The problem at this site is how to cover a largely nonpolar patch while satisfying the polar groups set into it. The target, a Lawsonia intracellularis protein designated NA, presents helices bearing aromatic and aliphatic side chains, with glycines that leave backbone exposed and neighbouring loops that carry acidic and amide groups. All structures and binding outcomes described here come from a prediction model, and none is measured.

Target sequence: MSMAIKIIEHSPFCIVKIIDSLSIENAIAIQQELENIFVTSVTLGELVLDLSNVQNVDFSGIGGVIAALFFARAKGITVILYRPTKHIQEIMWKMQTNNLFPLILSEEELIIHALNS

Starting design, a 92-residue minibinder: MKDIAVNKETDDKKIQIFASIDDKSIAANIFLLDKDGNYTLIGYFRVKAKSSKGLDELEKKLKKAISGFPEEERKFAEKAIEELIKELRESR

The predicted pose of the binder on its target:
Amino acid sequence: MSMAIKIIEHSPFCIVKIIDSLSIENAIAIQQELENIFVTSVTLGELVLDLSNVQNVDFSGIGGVIAALFFARAKGITVILYRPTKHIQEIMWKMQTNNLFPLILSEEELIIHALNS
Amino acid sequence: MKDIAVNKETDDKKIQIFASIDDKSIAANIFLLDKDGNYTLIGYFRVKAKSSKGLDELEKKLKKAISGFPEEERKFAEKAIEELIKELRESR
């Protein structure tokens, strides 16, 4: 449905990559698509949300993503944020949501995480 | 583009409302964070107009989303919603 999300299945976890903005223009569509992915694709216990290509963000967009991630957590899915830009990290800090989910900031860290899971 | 956050808390609960405004629309998310760390999306609403009518519509939608809360929580959330709407009117 949305061109904004790409799913990369990678044992032992699922990588979901957002390739669009996270702003008022697409926030509800992104949230709904993420929630659908979590319902339909969750046989995996761990979700990695890749934010490395997201440049344009506002509070509404980030809030929608956070809501989708708590939906995943309520279903028993462990959620990790992967490579949010410094701008996203700053926005999350301003929203007082910056410590809600663990971060992995490099591909090396992701590989180490995968080996230890 | 303009972002507004309203945070209201009691000893054991926090209401957060995040709103974004562009030339065409206003969107808002409203969340409840409880003492145990559960973070619940109460509602997400987008209205197309930045007019007084659009703000009235947004306020009605937000208040409807919390209408089923226990009275204490509902009154608390209504105050947060009213503060958000006041800030949105002043920011236009």
């Amino acid at each position: 449905m949305s061109m904004a999300i790409k799913i990369i299945e990678h044992s032992p976890f699922c990588i979901v990559k957002i390739i669009d903005s996270l702003s008022i223009e697409n926030a509800i569509a992104i949230q709904q698509e993420l929630e659908n992915i979590f319902v339909t694709s969750v046989t995996l216990g761990e979700l990695v949300l890749d934010l490395s290509n997201v440049q344009n963000v506002d509070f509404s967009g980030i809030g929608g993503v956070i809501a989708a991630l708590f939906f995943a957590r309520a279903k028993g899915i462990t959620v990790i944020l992967y490579r949010p830009t410094k701008h996203i990290q700053e926005i999350m800090w301003k929203m007082q949501t910056n410590n809600l989910f663990p971060l992995i900031l490099s591909e090396e860290e992701l590989i180490i995480h995968a080996l230890n899971s | 583009m303009k972002d507004i956050a309203v945070n209201k808390e009691t000893d054991d609960k926090k209401i957060q409302i995040f709103a974004s405004i562009d030339d065409k629309s206003i969107a808002a998310n409203i969340f409840l964070l409880d003492k145990d760390g559960n973070y619940t999306l109460i509602g997400y609403f987008r209205v197309k107009a930045k007019s007084s009518k659009g703000l009235d519509e947004l306020e009605k939608k937000l208040k409807k989303a919390i209408s089923g809360f226990p009275e204490e929580e509902r009154k608390f959330a209504e105050k947060a919603i009213e503060e958000l709407i006041k800030e949105l009117r002043e920011s236009r």

The binder meets the target with a four-stranded sheet. Binder Asp3 on strand 1 lies against target Asp58 and Phe59, while Phe18 and Ser20 on strand 2 reach target Phe59, Met95, Ile24 and Ser60. Strands 3 and 4 cover target Ile24, Ile28 and the helical stretch from Gly63 to Phe70. Every change is made in the binder, and each variant is compared with the baseline, the best design up to that point.

Changing phenylalanine 18 to alanine and arginine 46 to isoleucine is predicted to be deleterious. In the baseline, Phe18 packs against target Phe59 and Met95, and Arg46 rests on target Ile24 and hydrogen bonds to its backbone. The variant has no reliable pose. Alanine removes a ring and isoleucine cannot donate a side-chain hydrogen bond, so either could be responsible.

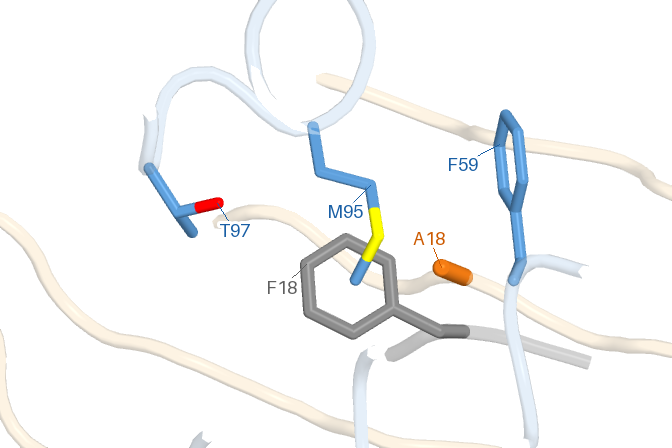
Phenylalanine 18 to alanine near target Phe59, Met95 and Thr97, with the old side chain gray, the new one orange and target residues blue. Only one of the repeated predictions is pictured each time, with dashes for its possible hydrogen bonds; the description keeps to bonds found in a majority of the models.

Glutamine 16 to lysine with phenylalanine 18 to tryptophan gives a predicted loss. Gln16, on strand 2, normally hydrogen bonds to the backbone of target Met95. Lysine brings a charge to that spot and tryptophan adds bulk nearby, but the model cannot place this variant with confidence, so neither effect can be traced.

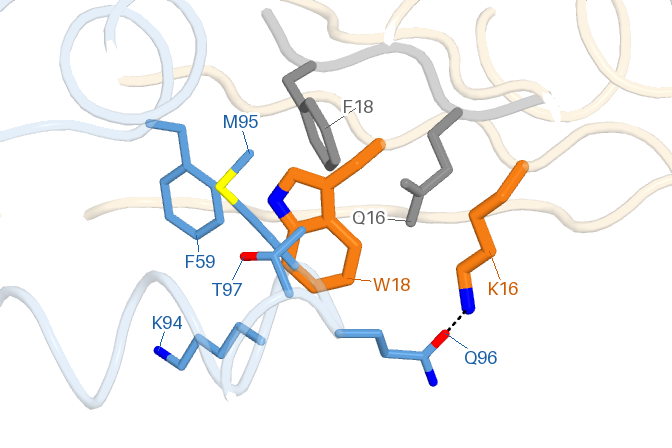
Glutamine 16 to lysine and phenylalanine 18 to tryptophan, with target Phe59 and Lys94 through Thr97.

Isoleucine 26 to valine with arginine 46 to methionine is predicted to be beneficial, and becomes the baseline. Position 26, on strand 3, only grazes target Ile24 with either residue. Met46 gives up the arginine's hydrogen bond but packs on both target Ile24 and Ile28, plausibly a better match for two aliphatic side chains, though the changes are not tested separately. Binder Phe18 also reaches target Lys94, and binder Phe31 shifts from target Gly63 and Ala67 to Ile66.

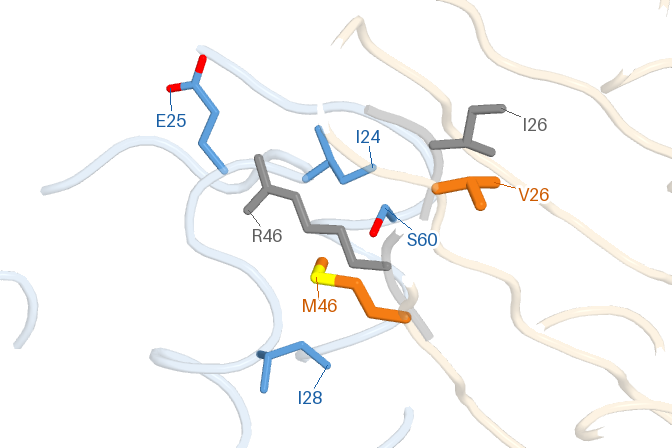
Isoleucine 26 to valine and arginine 46 to methionine, with target Ile24, Glu25, Ile28 and Ser60.

Phenylalanine 18 to leucine, combined with valine 26 to isoleucine, produces a large predicted loss. No dependable pose remains. Because the starting design docks with Ile26, suspicion falls on leucine, which is hydrophobic but lacks the flat face that Phe18 offers target Phe59, Lys94 and Met95.

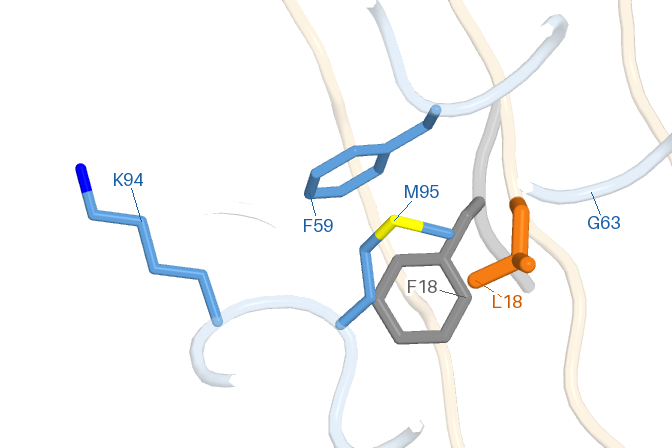
Phenylalanine 18 to leucine, with target Phe59, Gly63, Lys94 and Met95.

Alanine 5 to asparagine with serine 20 to histidine is predicted to be deleterious. Position 5, on strand 1, trades a glancing contact with target Phe59 for one with Gln96. Ser20 packs on target Ile24 and Ser60 and hydrogen bonds to the Phe59 and Ser60 backbone, whereas His20 only packs on Phe59. Binder Met1 and Asp3 also leave target Asp58. The imidazole may be too large for the serine's place.

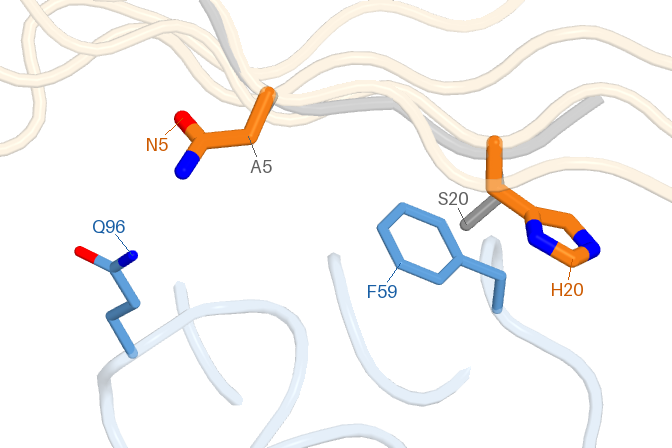
Alanine 5 to asparagine and serine 20 to histidine near target Phe59 and Gln96, with the old binder laid onto the new pose.

Phenylalanine 18 to isoleucine with aspartate 22 to threonine is predicted to be strongly deleterious. The baseline's Asp22 sits in a loop against target Ile24, close to the like charge of Glu25. Threonine should relieve that repulsion, yet the variant has no trustworthy pose. Replacing the Phe18 ring with a branched chain is a likely, though unseparated, cause.

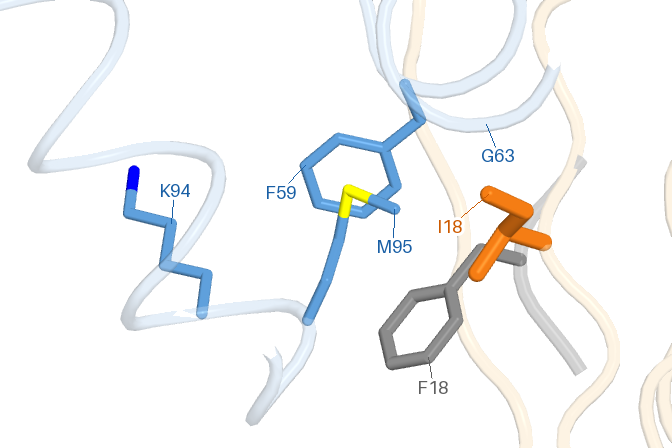
Phenylalanine 18 to isoleucine, with target Phe59, Gly63, Lys94 and Met95.

Aspartate 22 to serine and tyrosine 44 to phenylalanine together give a predicted gain and are carried forward. Ser22 replaces the repulsion with a hydrogen bond to target Glu25. On strand 4, Phe44 loses the tyrosine's hydrogen bonds to target Ser60, keeps its packing on Ile28, Gly63, Gly64 and Ala67, and adds Ala27 and Ser60. Both relief of charge and a better-seated ring could contribute.

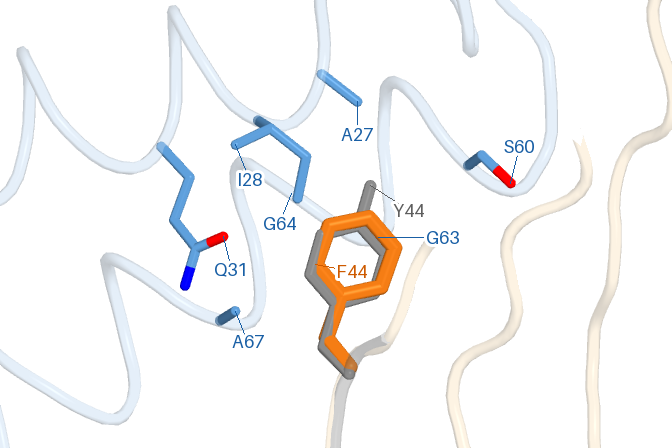
Tyrosine 44 to phenylalanine, with target Ala27, Ile28, Gln31, Ser60, Gly63, Gly64 and Ala67.

Phenylalanine 18 to methionine with phenylalanine 44 to aspartate brings a large predicted loss. The pose becomes too uncertain to read. Two rings go at once, and in the old pose Asp44 would hold a carboxylate against mostly nonpolar surface, where shedding water is costly. Their shares of the loss are unknown.

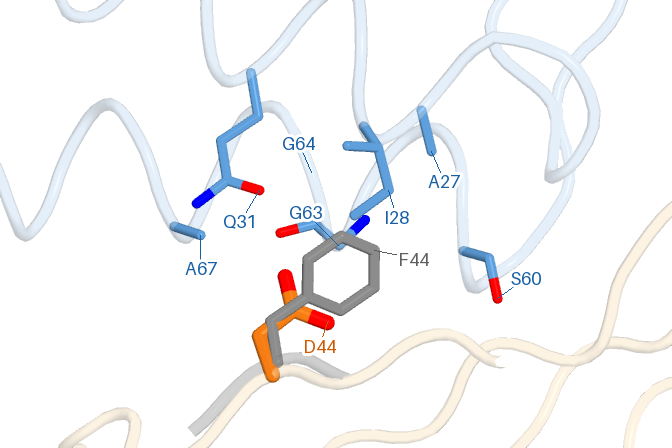
Phenylalanine 44 to aspartate, laid onto the earlier pose, with target Ala27, Ile28, Gln31, Ser60, Gly63, Gly64 and Ala67.

Serine 20 to threonine, on its own, is predicted to be beneficial and joins the baseline. Thr20 keeps the hydrogen bonds to target Ser60 and the packing on Ile24, and now packs on Asp58 in place of Ser60. Threonine preserves the hydroxyl while adding a methyl group and favoring strand geometry, which probably improves the fit without crowding it.

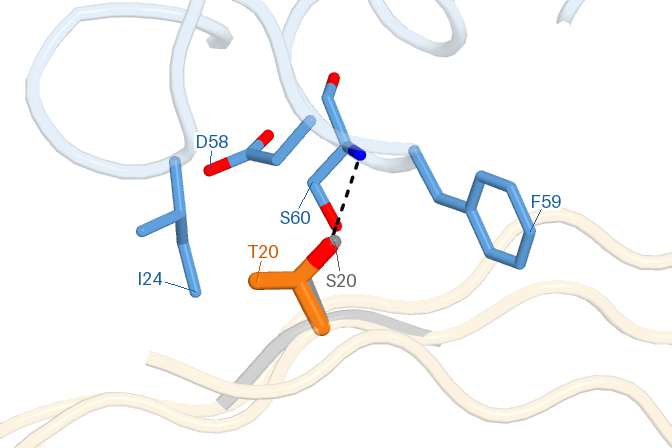
Serine 20 to threonine, with target Ile24, Asp58, Phe59 and Ser60.

Serine 25 to lysine with methionine 46 to glutamine is predicted to be neutral, so the baseline stands. On strand 3, Ser25 only brushes target Ile24, while Lys25 packs on it and hydrogen bonds to the backbone of target Glu25. Gln46 keeps the methionine's contact with target Ile28 but loses Ile24. The two effects may cancel.

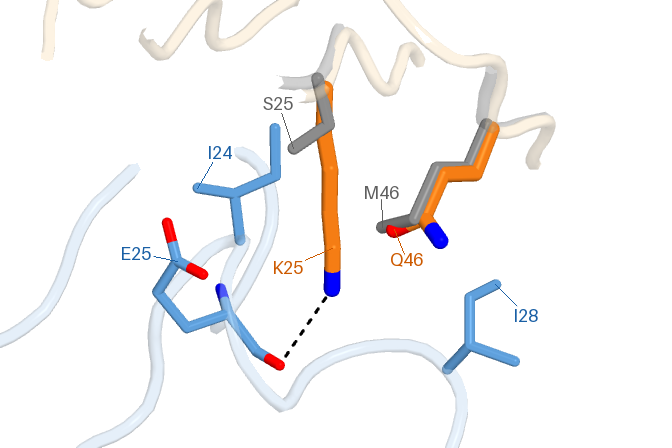
Serine 25 to lysine and methionine 46 to glutamine, with target Ile24, Glu25 and Ile28.

Aspartate 3 to alanine is predicted to be strongly deleterious. Asp3 lies near the like charge of target Asp58, so removing it might seem helpful. However, it also packs on Asp58 and Phe59 and hydrogen bonds to the Phe59 backbone, and without it the model finds no convincing pose. Those contacts apparently outweigh the repulsion.

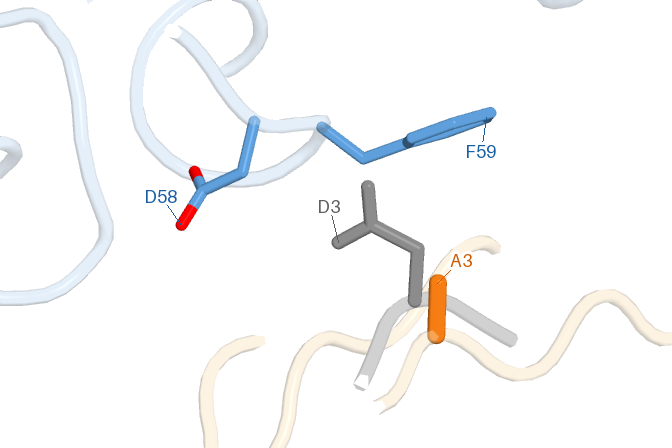
Aspartate 3 to alanine, with target Asp58 and Phe59.

Phenylalanine 18 to histidine with serine 22 to threonine leads to a large predicted loss. His18 still packs on target Phe59 and Met95 and adds a hydrogen bond to the Met95 backbone, but loses Lys94. Position 22 is marginal before and after, and binder Asn29 loses its hold on target Gly63. A smaller, more polar ring may suit this hydrophobic spot poorly, although Thr22 cannot be excluded.

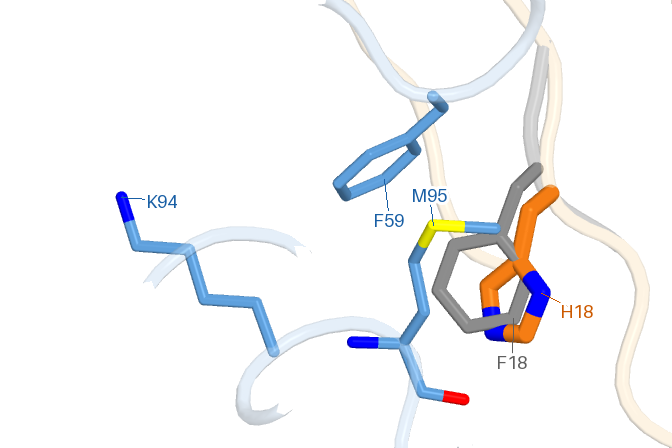
Phenylalanine 18 to histidine, with target Phe59, Lys94 and Met95.

Leucine 33 to lysine is predicted to be neutral and is not kept. Leu33, on strand 3, hardly reaches target Gln96, and Lys33 makes no lasting contact. Binder Tyr39 loses its hydrogen bond to the target Met95 backbone at no evident cost. Position 33 seems to lie outside the working interface.

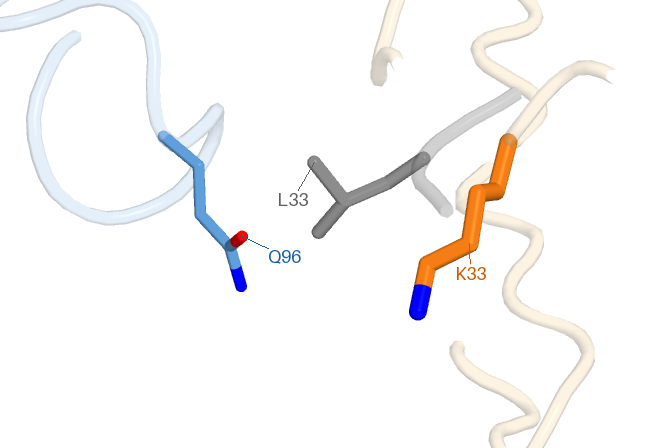
Leucine 33 to lysine, with target Gln96.

Alanine 27 to valine with glutamate 83 to lysine is also predicted to be neutral, leaving the baseline in place. Val27, on strand 3, retains the alanine's packing on target Ile24 and its backbone hydrogen bond to Ser60, and adds packing on Ser60. Meanwhile binder Phe44 loses target Ser60, Met46 loses Ile24, and Asn29 loses its bond to Gly63. Position 83, on the binder's second helix, has no steady target contact with either charge.

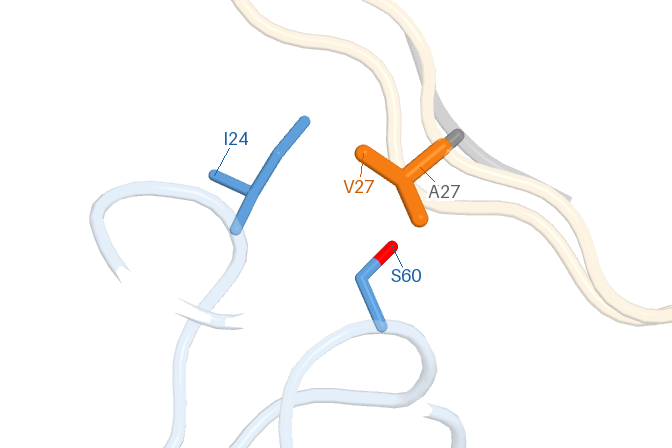
Alanine 27 to valine, with target Ile24 and Ser60.

Alanine 27 to valine alone gives a large predicted loss. Valine may be crowding its neighbours away from the target, but the contacts shift just as they do in the previous variant. They therefore do not explain why the outcome differs without Lys83, and the crowding interpretation remains tentative.

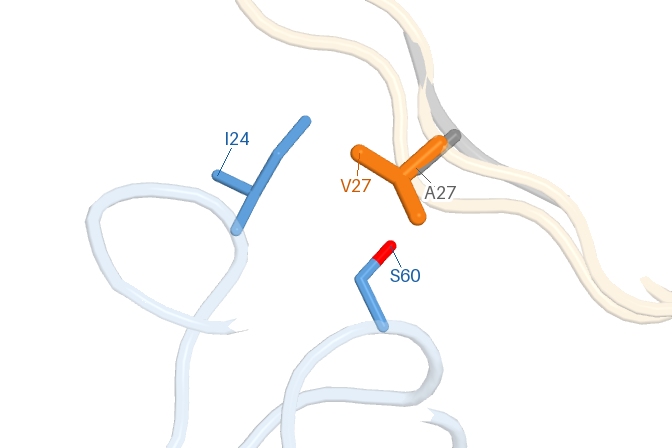
Alanine 27 to valine as a single change, with target Ile24 and Ser60.

Threonine 20 to tyrosine is predicted to be strongly deleterious. Thr20 nestles among target Ile24, Asp58 and Ser60, whereas the variant cannot be docked reliably. Tyrosine has a hydroxyl too, but at the far end of a ring. Taken with the histidine variant, this suggests that only a small side chain fits.

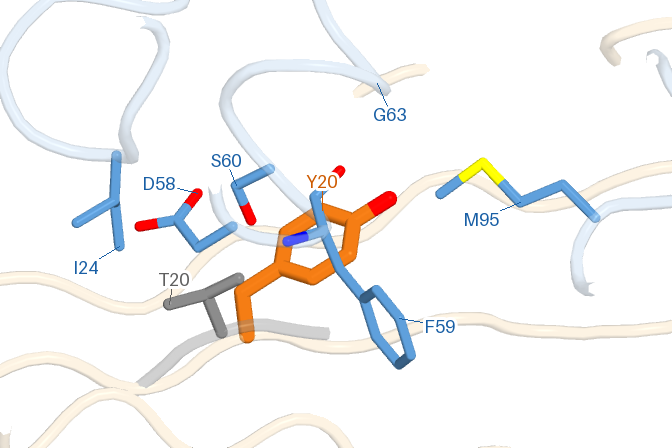
Threonine 20 to tyrosine, laid onto the earlier pose, with target Ile24, Asp58, Phe59, Ser60, Gly63 and Met95.

Methionine 1 to serine with tyrosine 39 to leucine yields a predicted gain, and both enter the baseline. At the N terminus, Ser1 gives up packing on target Ile24 and Asp58 and only skims the latter. On strand 4, Tyr39 hydrogen bonds to the target Met95 backbone and packs on Gln96, while Leu39 packs on Thr97 and Leu100. That aliphatic contact is an attractive explanation, but no variant isolates it.

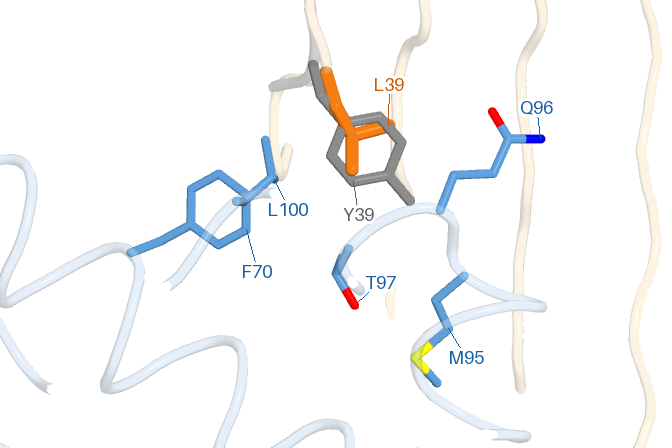
Tyrosine 39 to leucine, with target Phe70, Met95, Gln96, Thr97 and Leu100.

Phenylalanine 44 to threonine is predicted to be neutral and is not adopted. The ring's broad packing shrinks to light touches on target Gln31, Gly63 and Ala67. Binder Thr20 and Ala27 lose backbone hydrogen bonds to target Ser60, while binder Asn29 gains a bond to the target Phe59 backbone. The contacts do not explain why so much can go at so little predicted cost.

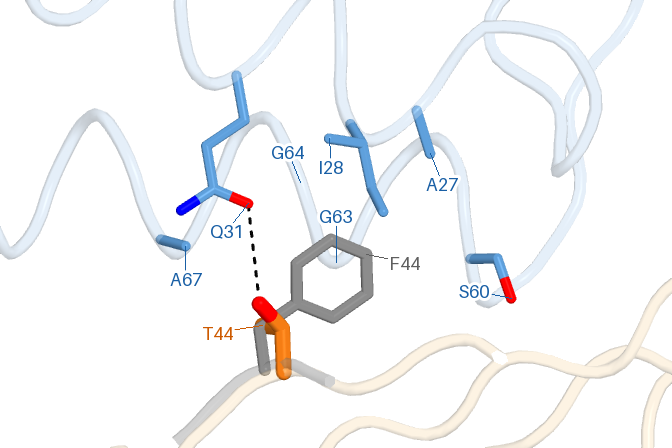
Phenylalanine 44 to threonine, with target Ala27, Ile28, Gln31, Ser60, Gly63, Gly64 and Ala67.

The best design is thus the baseline carrying Ser1, Thr20, Ser22, Val26, Leu39, Phe44 and Met46. It shows a large predicted gain over the start, with a confidently modelled interface.

Final sequence: SKDIAVNKETDDKKIQIFATISDKSVAANIFLLDKDGNLTLIGFFMVKAKSSKGLDELEKKLKKAISGFPEEERKFAEKAIEELIKELRESR

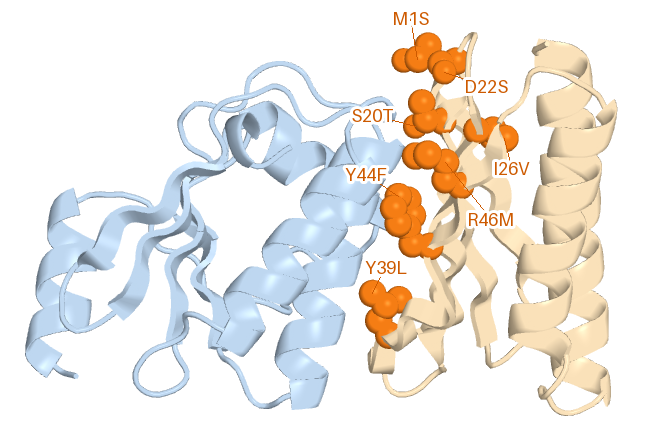
The final complex, with the target pale blue, the binder pale orange and the side chains that differ from the start as orange spheres.

The predictions favor a small polar core flanked by hydrophobic packing. At the core, binder Asp3 holds the backbone of target Phe59, and a small hydroxyl residue at position 20, preferably threonine, hydrogen bonds to target Ser60. Binder Ala27 and Asn29 add bonds to target Ser60 and Gly63. Phenylalanine is favored at position 18, against target Phe59, Lys94 and Met95: every replacement comes with a predicted loss, although always alongside another change.

Around this core, the favored designs place Met46 over target Ile24 and Ile28, Leu39 against target Thr97 and Leu100, and uncharged Ser22 near target Glu25, each supported only as part of a pair. Binder Phe31 and Leu41 cover target Ile66, Ala67 and Phe70. Phe44 packs widely, but threonine is predicted to serve about as well. The predictions argue against trimming Asp3 to alanine, putting a ring at position 20 or replacing Phe18 and, less firmly, against enlarging Ala27 or placing an acid at position 44.